# Designing a minibinder against a cyclic phosphodiesterase-like protein

The target was a cyclic phosphodiesterase-like protein from Candidatus Roizmanbacteria, possibly a single domain of it. Its site comprised a helix, the following loop and a helical patch near the C-terminus. All structures and binding effects described here were predicted by computation, not measured.

Target sequence: MNFDISLWLIPKKEQEKQIEKTINSLTIKYSVFSFIPHITIYHFGTTSILNDINSFIDKKLAKTHRFNLDFERIDFSDIFTKTLFAKYKINTSLIDLYKTFHNKYKGIKDYQLTPHLSLIYKTNMNKGDKLKEAQNITLPLKITIDRLYVITKKNGDIKIDKDVLQWKIVHKLYLK

Starting binder, 78 residues: DEAIREFKRFAKALLKIFRKAKKSGDFDELVKAAKKLAKDYPEELVAFIYEMLEYVEDGDVTVTNFIRYLERVLKYLD

In silico complex, binder last:
């Protein structure tokens, strides 16, 4: 009954496809596993409240409209979960959605929103390679968020690249 | 570009092996077929096979989930 639970924002299908092609090219080049393009709006950590989260989403967000996010830059770090990623600007739609979850769930997990879309997860990826890829990747300047996915994983958050294979989509909300 | 074409060939071959294993339920045959395939590919792709087989053996990833993974990767490469 305990899962690591995340809520993912998903770009509309055409942009999901475009971004996933970039992710696939990178992950093939650097010999790691691919994953679905996403921006985490909330991460609960390991918890037993999956049914509560799913019910809250269906109840509170039933009439939530899709919204746009503006690309800021591609960045990288030595942190595995922020290996190489696209940053997106915070806007009113994004922060209001985040606050909906934060207001209810900060007692479970006080997640701090840093909106980013990971392009690859690779332990100890060479800094020169990260710099080169960051300069050469082109992403849409504006993405439209049209879905929210509830994601579970056994055995905590990802720690190595193959852990992305354990992510499961267990609930979906399509935004108006 | 040549790395993507090589990965496509590899992924399609691996997908056939996994689909056969799903139908039969025979994990030992999956391992044998995957090891045979590995002889034809670079060490990086061989490591990919063995990392995946480890997760499937441990029950952390199902054969069906890995089939879906390969299908999705192939769909979103040119």

Each design was made from the best one so far, called the reference, and compared with it. Mutations always refer to the binder.

## p.Phe7Leu

Phe7, in helix 1, rested against target Ile28. With leucine there, the design was far less likely to bind, by the model. No reliable pose emerged, suggesting that the smaller side chain could not replace the ring at this hydrophobic contact.

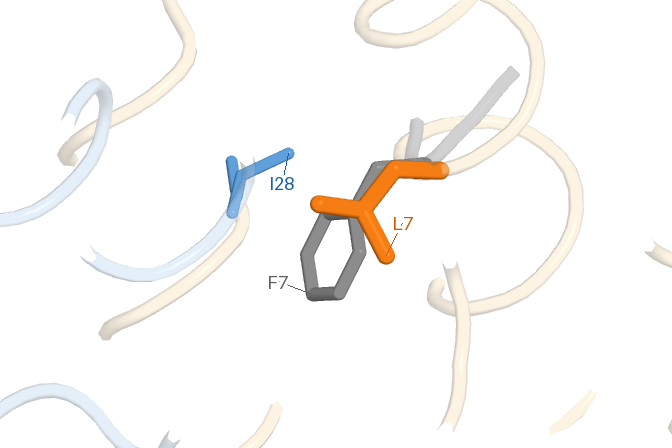
p.Phe7Leu beside target Ile28, with the old side chain gray, the new one orange and target residues blue. In every panel, a dashed line is a polar contact in that particular model; only those that persist from model to model count as bonds in the text.

## p.Asn65Gln

Asn65, in helix 4, had no consistent target contact. The modelled likelihood of binding stayed about the same. Glutamine only grazed target Leu165 and Lys168, apparently too lightly to matter.

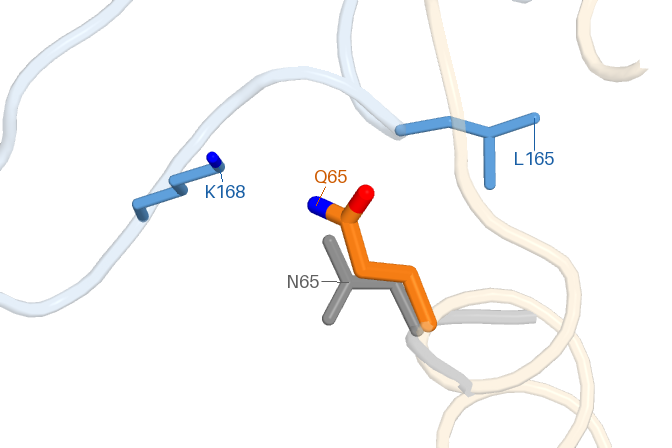
p.Asn65Gln with target Leu165 and Lys168.

## p.Tyr69Met + p.Arg72Ala + p.Asp78Phe

In helix 4, Tyr69 lay against target Phe33, Ser34 and Leu165, hydrogen-bonding to the Ser34 backbone. Arg72 formed salt bridges with target Glu16 and Glu20 and touched Ile36, while terminal Asp78 brushed target Lys21. The model rated this design far less likely to bind and could not place it confidently. Losing the hydroxyl and positive charge was a plausible cause, although no mutation was isolated.

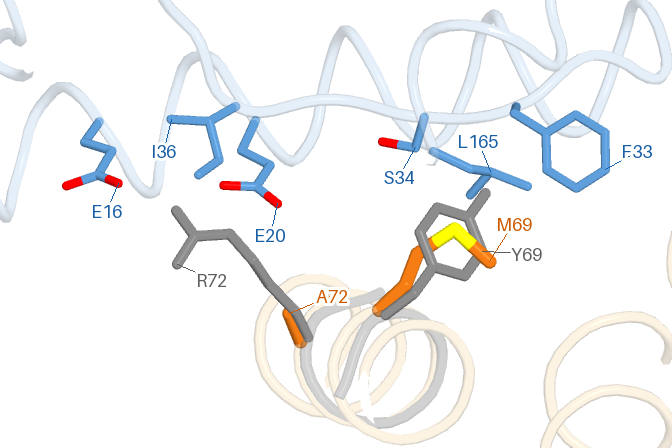
p.Tyr69Met + p.Arg72Ala with target Glu16, Glu20, Phe33, Ser34, Ile36 and Leu165.

## p.Glu44Asn + p.Ala47Lys + p.Phe48Asn

Along helix 3, Glu44 touched target Ser31, Ala47 had no regular partner, and Phe48 met target Phe33. By the model, the design was more likely to bind, and it became the reference. Asn44 hydrogen-bonded to Ser31, Lys47 skimmed target Asp161, and Asn48 kept the Phe33 contact. Small amides may have suited the loop's polar groups, but the credit belonged to the set.

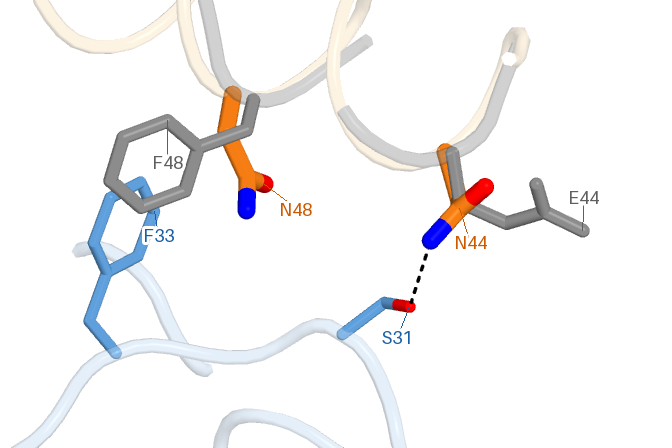
p.Glu44Asn + p.Phe48Asn with target Ser31 and Phe33.

## p.Ala3Gln

Ala3, in helix 1, lightly touched target Ile28. Glutamine left the design about as likely to bind, by the model. It merely brushed Ile28 and target Lys29, consistent with a peripheral position.

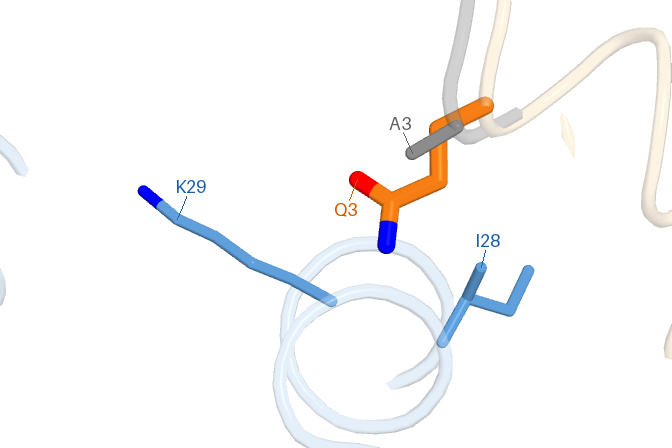
p.Ala3Gln with target Ile28 and Lys29.

## p.Glu54Asp + p.Val73Tyr + p.Leu77Ala

Glu54, in helix 3, formed a salt bridge with target Lys162. Val73, in helix 4, grazed target Asn24 and Ser34, and Leu77, in the tail, covered target Asn24 and Ile28. Binding became far less likely in the model, with no dependable pose. A shortened acid, crowding by tyrosine or lost leucine packing could each have contributed.

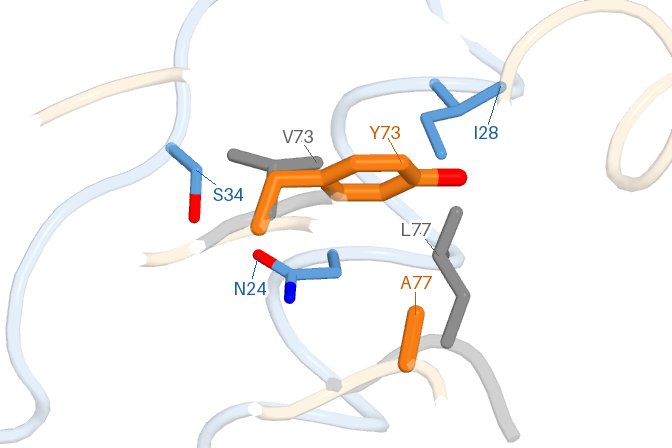
p.Val73Tyr + p.Leu77Ala with target Asn24, Ile28 and Ser34.

## p.Tyr55Met

Tyr55, in helix 3, contacted target Lys162, Leu165 and Gln166 and hydrogen-bonded to Asp163. The methionine design was more likely to bind, by the model, and replaced the reference. Met55 retained only Lys162 and Leu165, and binder Asp60 lost its hydrogen bond to Gln166. A flexible nonpolar chain perhaps fitted the leucine and the lysine's hydrocarbon stem well enough to outweigh both lost bonds.

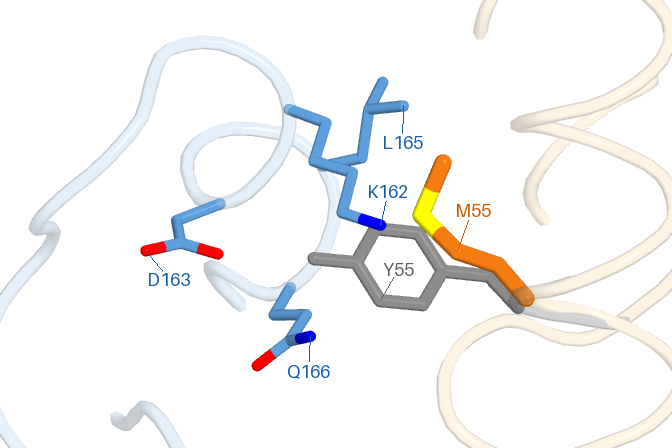
p.Tyr55Met with target Lys162, Asp163, Leu165 and Gln166.

## p.Gly59Trp

Gly59, in the loop after helix 3, made no lasting target contact. Tryptophan made binding far less likely, by the model. It found no partner either, but the pose shifted, gaining some contacts while separating binder Phe7 from target Ile28. The loop may have needed glycine's backbone freedom.

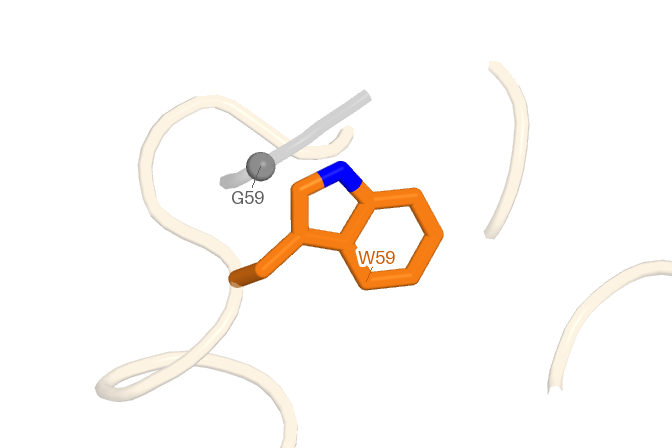
p.Gly59Trp, with no target residue close enough to show.

## p.Val73Arg

Val73 only skimmed target Asn24 and Ser34. The model found the arginine design about equally likely to bind. Arg73 hydrogen-bonded to target Thr27 and leaned on Ser34, yet these contacts brought no evident benefit.

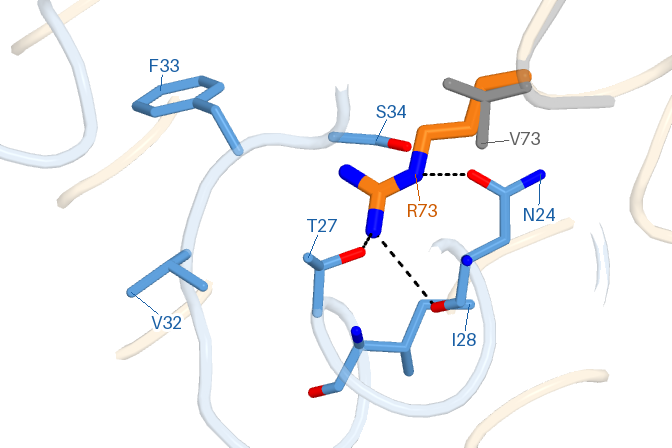
p.Val73Arg with target residues including Asn24, Thr27 and Ser34.

## p.Thr64Asp

Thr64, in helix 4, had no steady partner on the target. Predicted binding was essentially unchanged, probably because aspartate also stayed clear of the interface.

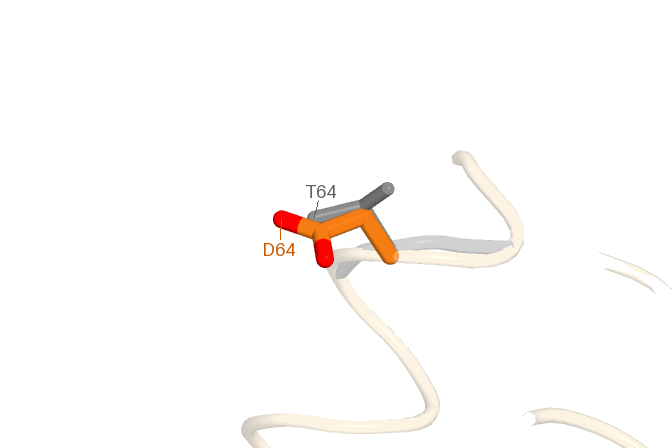
p.Thr64Asp, with no target residue near enough to draw.

## p.Tyr76Asp

Tyr76, in the tail, lay across target Lys17 and Glu20, its backbone hydrogen-bonded to Asn24. This design was less likely to bind, by the model. The pose moved, Asp76 only grazed target Ser31, and binder Arg72 lost its bridge to target Glu16. Aspartate lacked the ring's broad surface and may have been repelled by Glu20.

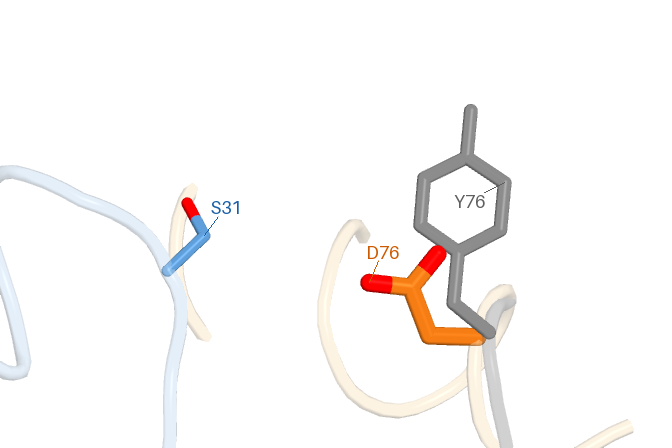
p.Tyr76Asp with target Ser31, the two designs superimposed.

## p.Asp60Glu

Asp60, in the loop after helix 3, touched target Gln166. The model judged the glutamate design more likely to bind, making it the reference. Glu60 held no steady contact, but binder Asn48 gained hydrogen bonds to target Ser31 while Asn44 lost one, and binder Glu51 no longer sat near the like-charged target Asp161. Any benefit therefore seemed indirect.

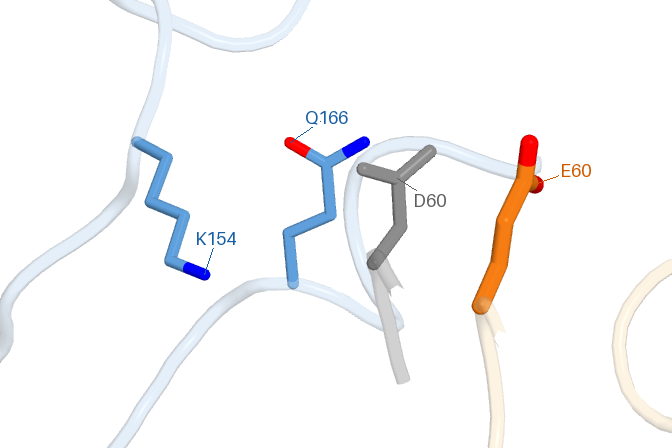
p.Asp60Glu with target Lys154 and Gln166.

## p.Lys75Arg

Lys75, in helix 4, did not regularly reach the target. The chance of binding hardly changed in the model. Arginine kept the charge and likewise found no partner.

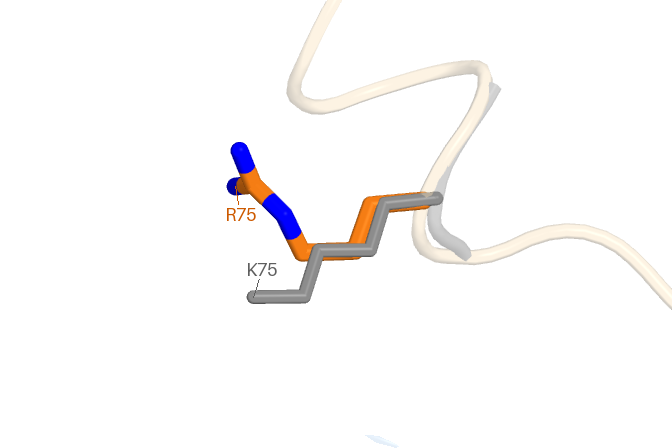
p.Lys75Arg, with no target residue in drawing range.

## p.Val73Arg with Glu60 present

The Val73 backbone now hydrogen-bonded to target Asn24. On this reference, arginine made the design less likely to bind, by the model. It again reached target Thr27 and Ser34, but binder Asn48 lost its Ser31 bonds and Glu51 returned to the vicinity of target Asp161. Arginine apparently undid the arrangement that came with Glu60, which could explain why it had cost nothing earlier.

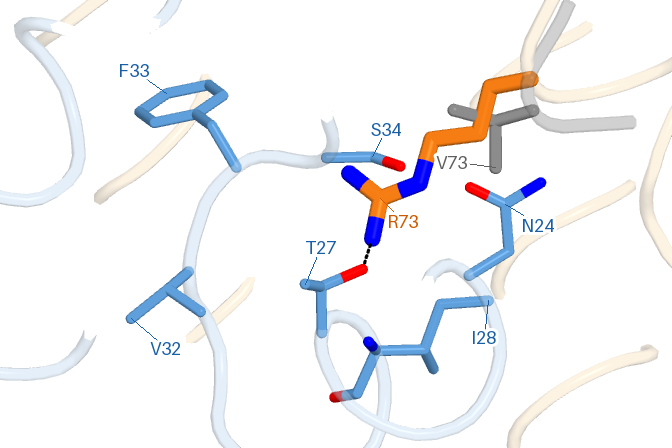
p.Val73Arg among target residues including Asn24, Thr27 and Ser34.

## p.Ala3Val + p.Phe7His + p.Glu51His

Ala3 brushed target Ile28, Phe7 pressed against it, and Glu51, in helix 3, formed a salt bridge with target Lys162. By the model, binding was far less likely. The binder docked differently, with Val3 and His7 on target Leu165 and His51 against target Lys17 and Glu20. Losing a hydrophobic contact and a charge pair together may have unseated it.

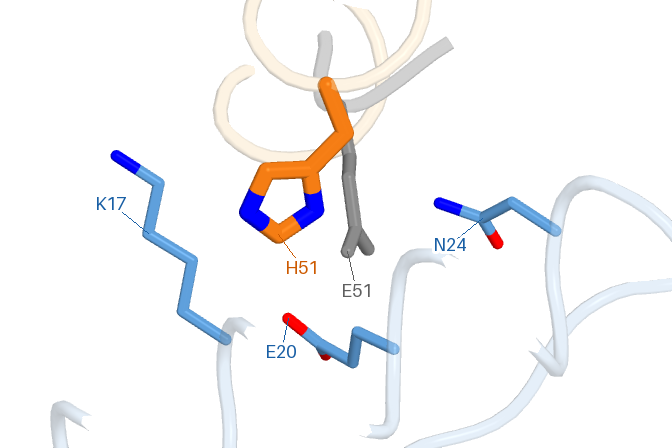
p.Glu51His with target Lys17, Glu20 and Asn24, the two designs superimposed.

## p.Asn65Gln with Glu60 present

Asn65 still lacked a consistent target contact. The design was about as likely to bind as the reference, by the model. Its pose differed, however, with Gln65 grazing target Ile28, a move that local contacts did not explain.

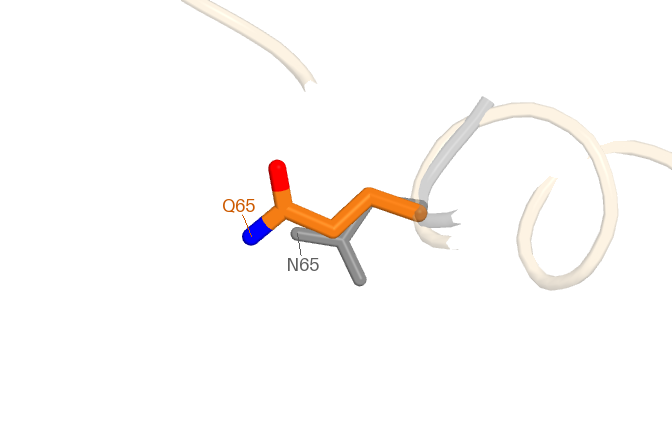
p.Asn65Gln in superimposed designs, with no target residue close enough to show.

## p.Glu51Tyr + p.Met55Tyr + p.Leu77Lys

Glu51 paired with target Lys162, Met55 nestled against Lys162 and Leu165, and Leu77 covered target Asn24 and Ile28. The combination was far less likely to bind, by the model, and yielded no trustworthy pose. Tyr55 had been tolerated earlier, so suspicion fell more on the lost salt bridge and the charge introduced beside Ile28, though neither was tested alone.

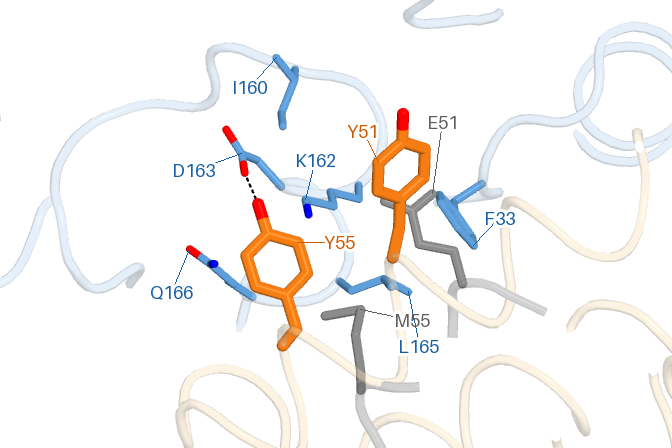
p.Glu51Tyr + p.Met55Tyr with target residues including Phe33, Lys162 and Leu165.

## p.Tyr69Arg

Tyr69 spanned target Phe33, Ser34 and Leu165 and hydrogen-bonded to the Ser34 backbone. Arginine left the design far less likely to bind, by the model, without a convincing pose. As with the earlier methionine combination, a flexible chain seemed a poor substitute for a ring offering both packing and a well-placed hydroxyl.

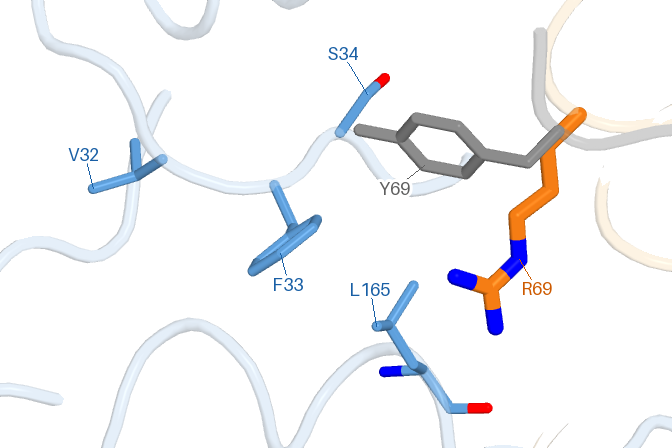
p.Tyr69Arg with target Val32, Phe33, Ser34 and Leu165.

## The final design and what the target wanted

The best design carried p.Glu44Asn + p.Ala47Lys + p.Phe48Asn + p.Tyr55Met + p.Asp60Glu. By the model, it was far more likely to bind than the starting binder, and its interface was predicted with confidence.

Final sequence: DEAIREFKRFAKALLKIFRKAKKSGDFDELVKAAKKLAKDYPENLVKNIYEMLEMVEDGEVTVTNFIRYLERVLKYLD

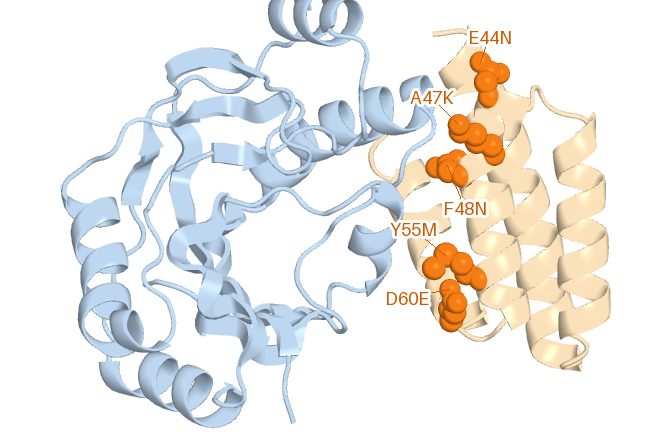
The final complex, with the target pale blue, the binder pale orange and side chains differing from the start as orange spheres.

The predictions favored aromatic side chains at three binder positions: Phe7 on target Ile28, Tyr69 across Phe33, Ser34 and Leu165, and Tyr76 over Lys17 and Glu20. Flexible nonpolar Met55 suited target Lys162 and Leu165, with binder Met52 and Leu77 adding packing on Phe33 and Ile28, respectively.

Around these contacts, the favored design placed small amides at binder positions 44 and 48, alongside Lys47, against the target's Ser31 loop. It matched binder Arg72 to target Glu16 and Glu20, and binder Glu51 to target Lys162. Evidence for these residues, and for Leu77, came only from combined mutations.

In the binder's loop, the predictions preferred glycine at 59 and glutamate at 60, although neither held a steady target contact. Mutations at 64, 65 and 75 offered little. The changes to avoid, by the model, were replacing the three aromatic anchors, putting bulk at 59, and introducing arginine at 73 once Glu60 was present.